The target is a STAS domain-containing protein from Nitrospiria.

Target sequence: MQWGLQILPDAVVVRIFGLPDHSLGEMFEKATERAMSLENRKVLVDFSDVESIGPMGLTFCAYGLYHLQGLGIPVALIQPPASLLPILSMHGMKEFPVVFNHECDARTLN

Starting nanobody, numbered sequentially along the chain: EVQLVESGGRLVRTGGSLRLSCAASGSTSSIKFMGWFRQAPGKEREVVALIIVKDGPTWHADFVKGRFTISRDNAKNTVYLQMNSLKPEDTAVYYCAAVKFGEFHMYWGQGTQVTVSS

Predicted starting complex, target first:
Amino acid sequence: MQWGLQILPDAVVVRIFGLPDHSLGEMFEKATERAMSLENRKVLVDFSDVESIGPMGLTFCAYGLYHLQGLGIPVALIQPPASLLPILSMHGMKEFPVVFNHECDARTLN
Amino acid sequence: EVQLVESGGRLVRTGGSLRLSCAASGSTSSIKFMGWFRQAPGKEREVVALIIVKDGPTWHADFVKGRFTISRDNAKNTVYLQMNSLKPEDTAVYYCAAVKFGEFHMYWGQGTQVTVSS
């Protein structure tokens, strides 16, 4: 997998390419560090070029989302693959992350 | 370093129950995330259940929903998988896994064999 960060005035955008794997751990750590340094500390995770997610990608995504939630950092997912959707209903998570089809809508996340 | 030791795997009949244990030892204070995975012969390893180890949520794969339950004993650094209504397709080596905060790899146990006979 490949990934990159884009820093916007109001968000940290993470763009993911290929099959998500254990590299999601480092991705979420870096995104968290950048979001913590910003006044507007929201994170947008762009899956629009991702067709599926394997067991490692699922695991590290669940961890990364939990970690961001614990820090009070708002998170939006853009076009997450269907295999990720069951983890979004993890029992005990707040109403989060929010799912959007388009980045412009995701940027409206409070 | 973290060491994970699974136990409790054995032969059980269809419809039976089994409880797996995973004891974590070593530098365990930074473990934030644990889970159960399984791998049947000739298949890819798949995630069964996940738990966030400090007052956090649990998650279970749809193929085990309502039958398996992940839980933790914080006092013993031990994670469990309660497995009910077992089916032959649950036959696999079951692995415990953990992620330490700040690391980019998973720690794995050696696995414990579960065999469900018809």

All structures and binding changes are computed rather than measured, and reflect how a predictive model rates each variant's interface.

## Mutant 1

The nanobody receives F33L, I52F and F104R. In CDR1, F33 rests on target T59, A62 and Y63; in CDR2, I52 meets target Y66 and M90; in CDR3, F104 covers target G25, E26 and E29. The modelled interaction gets stronger, and this mutant becomes the working design. L33 keeps only T59, F52 spreads onto A62 and Y63, and R104 forms a salt bridge with E26. The new ring may fill space vacated at position 33, but no single mutation can be credited.

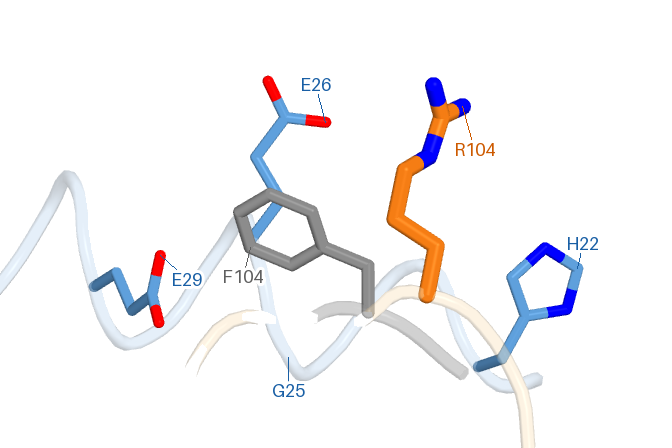
F104R, with the old side chain gray, the new one orange, and target H22, G25, E26 and E29 blue. The close-ups each come from a single predicted structure, whose polar contacts are dashed; the description keeps to bonds found in a majority of the models.

## Mutant 2

H105A shortens a CDR3 residue that only grazes target F60. Predicted affinity is essentially unchanged, and H105 stays. Alanine makes the same marginal contact, suggesting that the imidazole contributes little.

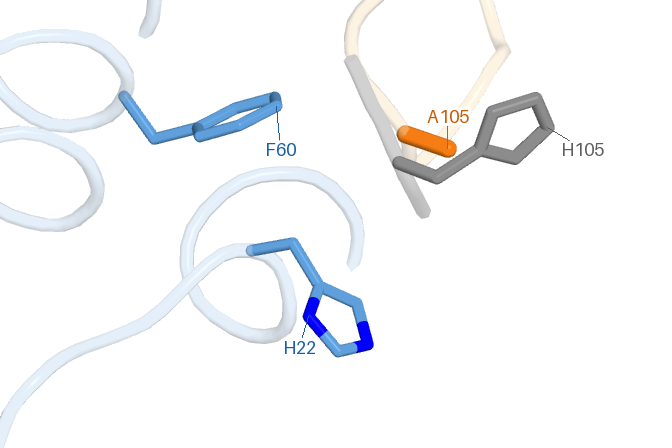
H105A beside target H22 and F60.

## Mutant 3

R104F returns phenylalanine in place of the arginine paired with target E26. This is expected to enhance affinity and is carried forward. The ring again lies across target G25, E26 and E29. Although acidic, this helical patch apparently favors broad packing over a salt bridge, which may be worth little when exposed to water.

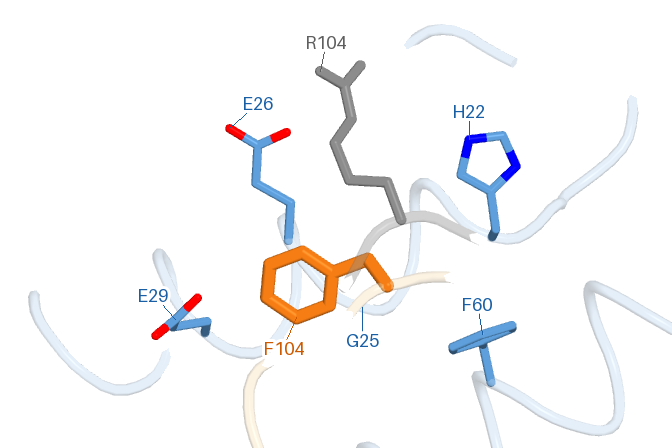
R104F with target G25, E26 and E29.

## Mutant 4

F104Y adds a hydroxyl to the ring covering target G25, E26 and E29. The modelled interaction holds steady, so F104 remains. Tyrosine preserves the packing and hydrogen-bonds to E29, perhaps only repaying the cost of shedding water from both groups.

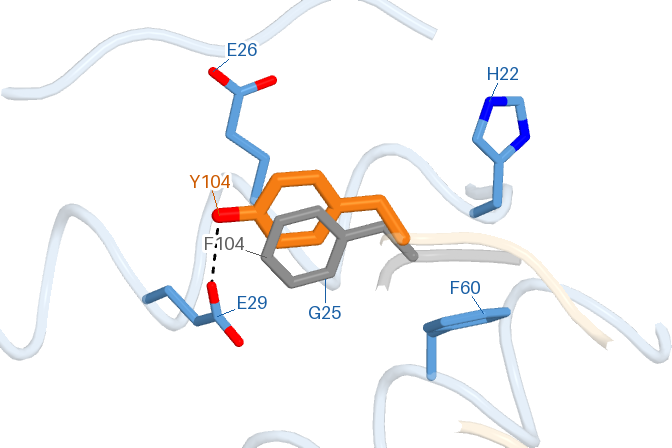
F104Y against target G25, E26 and E29.

## Mutant 5

K54R alters a CDR2 residue with no persistent target contact. No appreciable change in affinity is predicted, and the mutation is set aside. Arginine keeps the charge and likewise finds no lasting partner.

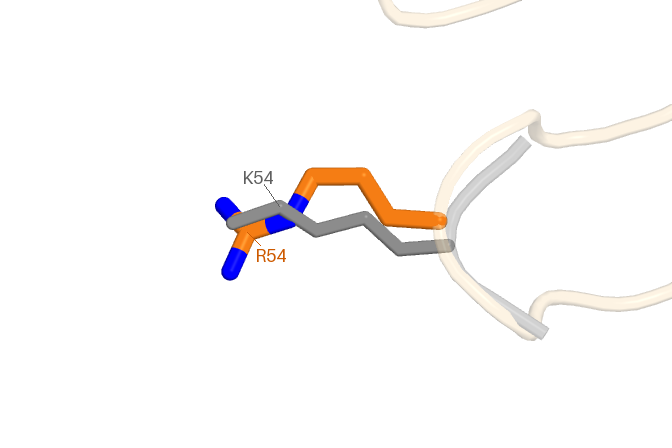
K54R, with no target residue near enough to show.

## Mutant 6

L50S and F101T replace residues that lie against target T59 and, in the starting complex, H67, respectively. The modelled interaction gets much weaker, and neither is kept. S50 has no stable contact, T101 only brushes H67, and the nanobody's framework F37 loses T59. Reduced nonpolar coverage is a likely cause, though either mutation could dominate.

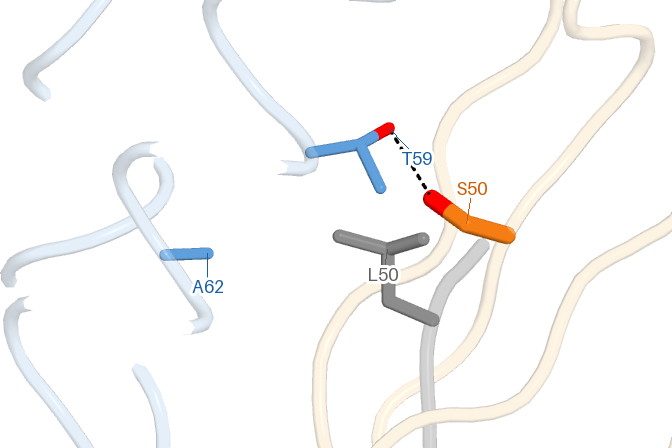
L50S near target T59 and A62.

## Mutant 7

This mutant combines T58Q, F104K and M106N. T58 shares a backbone-to-backbone hydrogen bond with target H91, F104 covers target G25, E26 and E29, and M106 sits against target M56, T59 and F60. A large loss of affinity is predicted, and the working design stands. The nanobody cannot be placed reliably, so contacts offer no explanation, although making both hydrophobic CDR3 residues polar could plausibly disrupt packing.

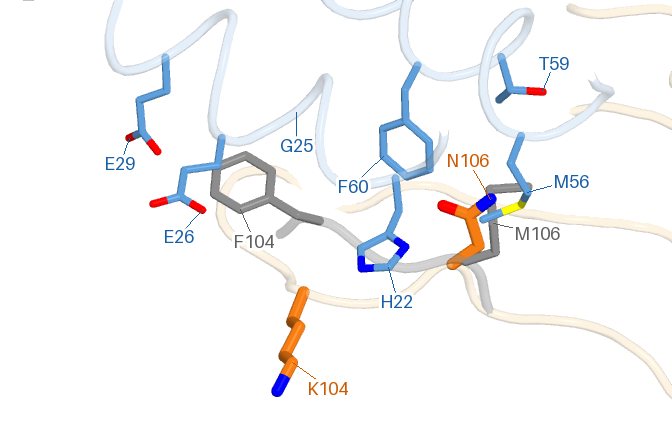
F104K and M106N laid onto the earlier design's pose, with target E26, E29, M56, T59 and F60.

## Mutant 8

K32F changes a CDR1 lysine lying along target Y63 and Y66, while F104Y again modifies the ring over target G25, E26 and E29. Predicted binding stays about level, and neither mutation is adopted. F32 meets the same tyrosines, and Y104 adds its hydrogen bond to E29. The lysine's aliphatic stem may already supply the useful packing.

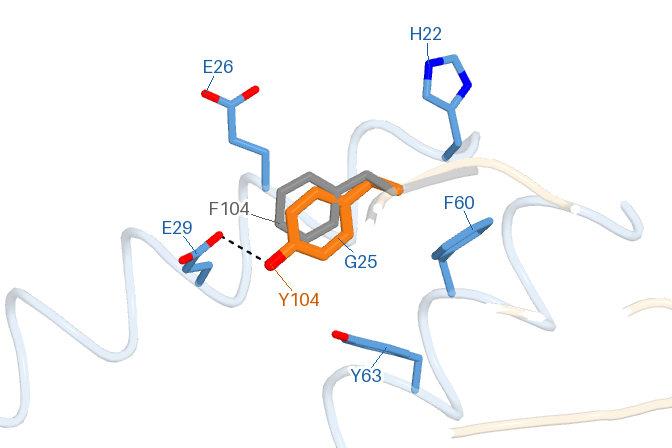
F104Y among target G25, E26, E29 and Y63.

## Mutant 9

CDR3 takes E103S, F104W and M106F. Beforehand, E103 skims target F60, F104 rests on target G25, E26 and E29, and M106 contacts target M56, T59 and F60. The combination is expected to reduce affinity sharply and is dropped. S103 grazes target Y63, F106 keeps the methionine's partners, and W104 meets G25, F60 and Y63 while hydrogen-bonding to E29. Nanobody V99 loses F60, so the larger rings may crowd the loop; a new hydrogen bond from nanobody D55 to target Y66 evidently does not compensate.

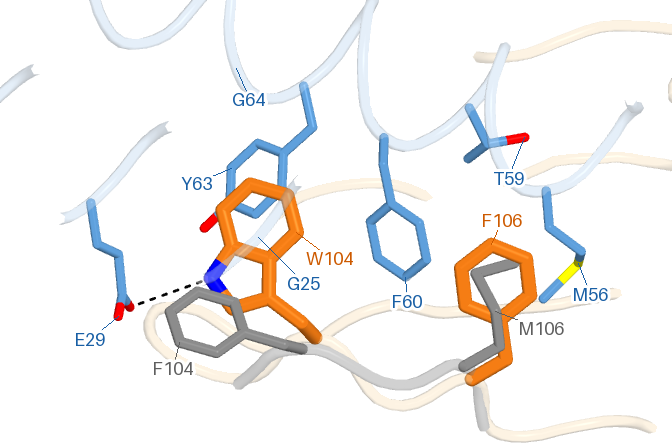
F104W and M106F with target G25, E29, M56, T59, F60 and Y63.

## Mutant 10

F52I, F104V and H105A each shrink a side chain. F52 spans target A62, Y63, Y66 and M90, F104 covers target G25, E26 and E29, and H105 lightly touches target F60. The modelled interaction weakens greatly, leaving the working design in place. I52 gives up A62, V104 contacts only target H22, and A105 has no lasting partner. Since H105A alone is neutral, lost aromatic packing at 52 or 104 is the likelier cause.

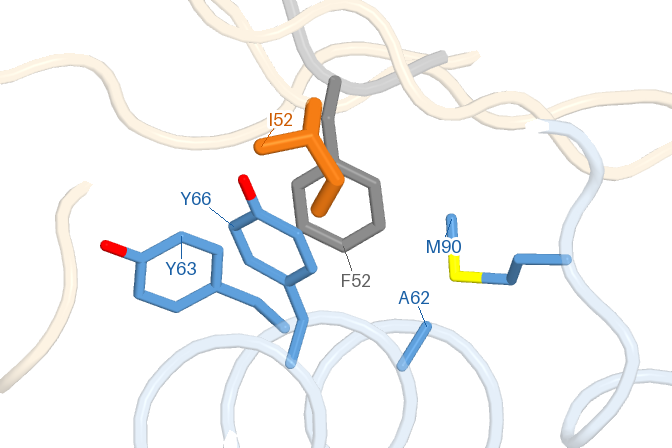
F52I beside target A62, Y63, Y66 and M90.

## Mutant 11

P57M replaces a CDR2 proline set against target Y66, G92 and M93. Expected affinity hardly moves, and proline is retained. Methionine additionally reaches target M90 and H91, and nanobody D55 hydrogen-bonds to Y66. The extra contact may be offset by the loss of proline's rigidity.

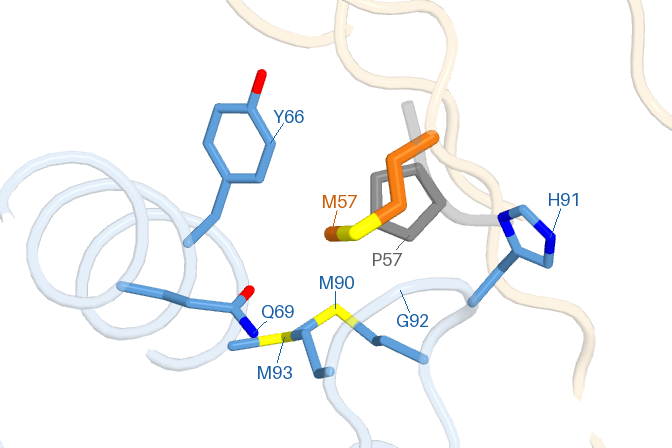
P57M with target Y66 and the loop from M90 to M93.

## Mutant 12

F52I is now paired with K100D. F52 contacts target A62, Y63, Y66 and M90, whereas K100 in CDR3 just reaches target Y63. The modelled interaction strengthens, and both mutations enter the working design. I52 releases A62, which nanobody L33 picks up, while D100 only grazes target F60. Nanobody V99 and F101 gain target T59 and F60, respectively, although nanobody V47, L50 and W59 each lose some packing. Aspartate may act through loop shape or overall charge, but its direct contacts do not explain the result, and it is not tested alone.

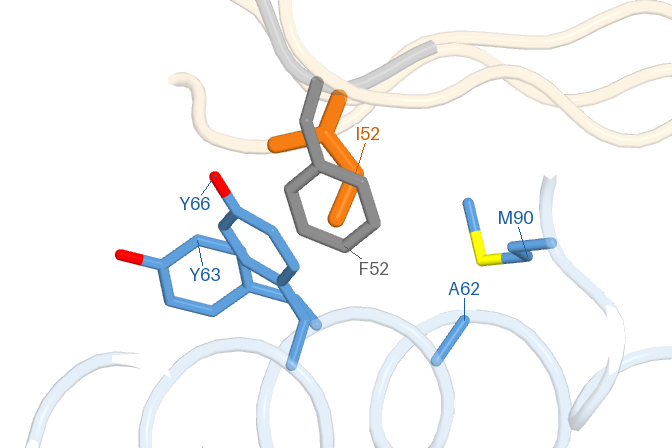
F52I facing target A62, Y63, Y66 and M90.

## Mutant 13

F104V alone replaces the ring that now contacts target G25, E26 and F60. Predicted affinity falls steeply, so F104 stays. Valine retains only G25. Nanobody L33 and V99 also lose packing around target T59, although nanobody V47 and L50 regain some. A short, branched side chain probably cannot span the target helices as phenylalanine does, which could also account for mutant 10.

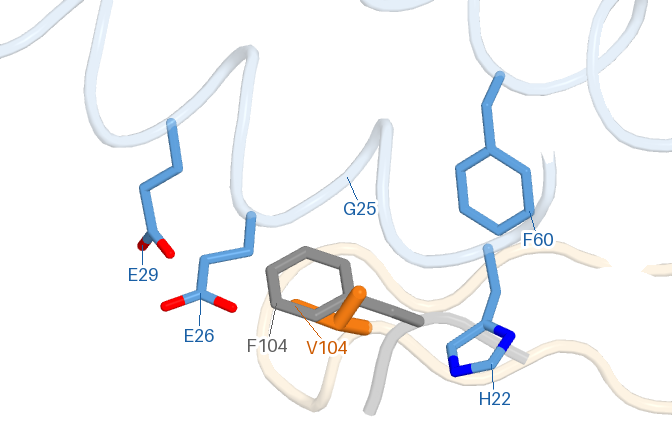
F104V near target G25, E26 and F60.

## Mutant 14

L33T and H105D affect a leucine nestled against target T59, A62 and Y63 and a histidine at the edge of target F60. Together they are expected to reduce affinity, and both are discarded. T33 reaches only T59, and D105 remains peripheral; nanobody F37 loses T59 and F104 loses F60. Threonine may underfill the leucine's space, though the added negative charge could also matter.

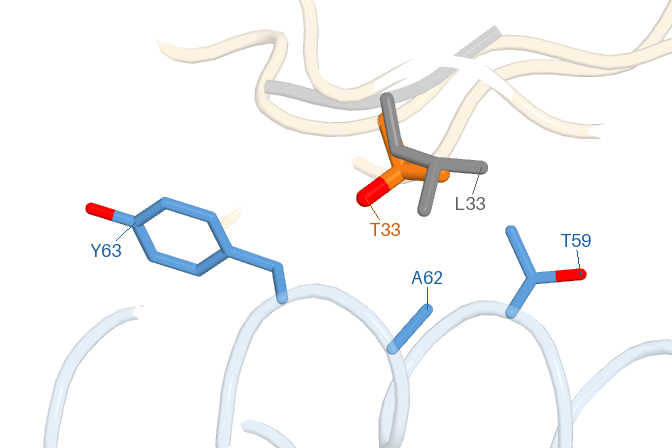
L33T against target T59, A62 and Y63.

## Mutant 15

K32F, P57I and D100N are introduced together. K32 leans on target Y63, P57 fits against target Y66, M90, G92 and M93, and D100 skims target F60. The modelled interaction becomes far weaker, and none is retained. No dependable binding geometry emerges from which to read a cause. K32F is tolerated in mutant 8, which tentatively points to losing the proline or the charge, though the background differs.

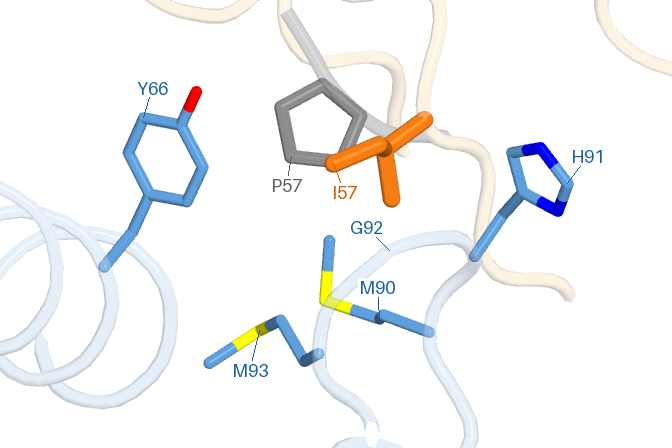
P57I beside target Y66, M90, G92 and M93.

## Mutant 16

The mutations are K32N, I52V and F101L. All the original residues touch target Y63, with I52 also meeting target Y66 and M90, and F101 target F60. Much lower affinity is predicted, so the working design is unchanged. N32 and L101 contact only Y63, V52 keeps only Y66, and nanobody L33, V99 and F104 each lose some packing. Trimming several neighbors probably loosens the fit around Y63, but their effects cannot be separated.

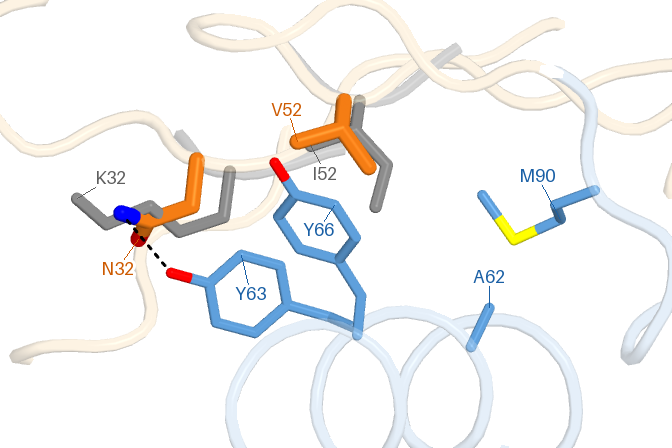
I52V and K32N with target A62, Y63, Y66 and M90.

## Mutant 17

L33Y puts a phenol ring where leucine meets target T59, A62 and Y63. This mutation is expected to reduce affinity greatly and is not kept. The predicted complex is too uncertain to assign contacts. Tyrosine may be too long for the space or may bury an unpaired hydroxyl, consistent with phenylalanine still fitting in the starting design.

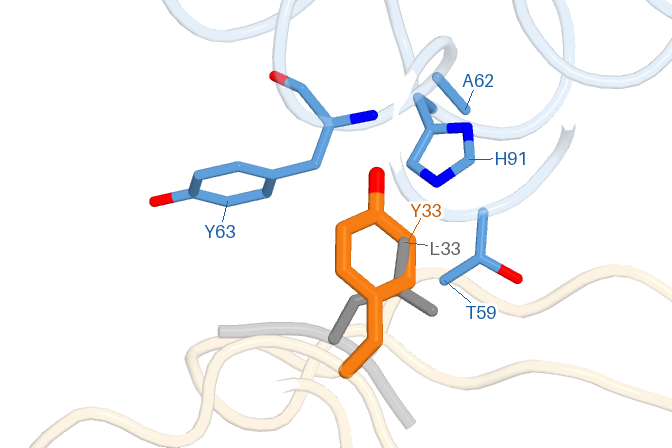
L33Y with target T59, A62 and Y63.

## The final design and the target's preferences

Mutant 12 is the best of the series. It differs from the start only by F33L and K100D, yet its modelled interaction is far stronger, and its interface is predicted with confidence.

Final sequence: EVQLVESGGRLVRTGGSLRLSCAASGSTSSIKLMGWFRQAPGKEREVVALIIVKDGPTWHADFVKGRFTISRDNAKNTVYLQMNSLKPEDTAVYYCAAVDFGEFHMYWGQGTQVTVSS

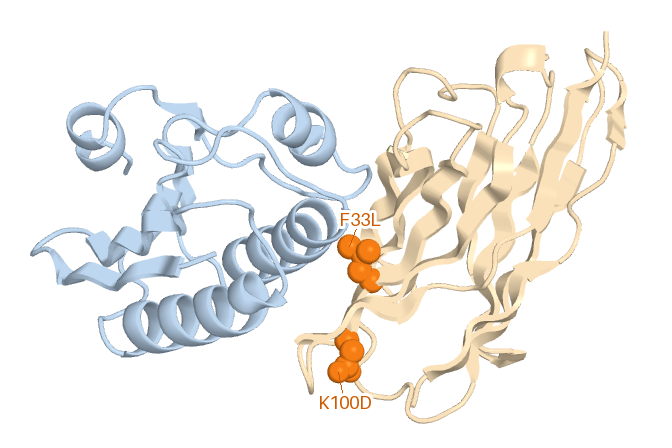
The final complex, with the target pale blue, the nanobody pale orange, and side chains that differ from the start as orange spheres.

The predictions favor closely fitted nonpolar packing on the target helix bearing T59, F60, A62, Y63 and Y66, supplied by nanobody L33, I52, V99, F101 and M106. Framework F37, V47 and W108 extend this surface over target P55 and L58. Nanobody P57 and W59 engage the region around target M90, with hydrogen bonds from T58 and W59 to the backbones of target H91 and P86, respectively.

The clearest predicted preferences are for phenylalanine or tyrosine at nanobody position 104, over arginine or valine, and for leucine at 33, over tyrosine. Combined mutations suggest, less firmly, keeping isoleucine or phenylalanine at 52, aspartate at 100, and L50, F101 and M106. Extra hydrogen bonds or peripheral contacts need not raise predicted affinity, and the models argue against making several core side chains smaller, bulkier or more polar at once.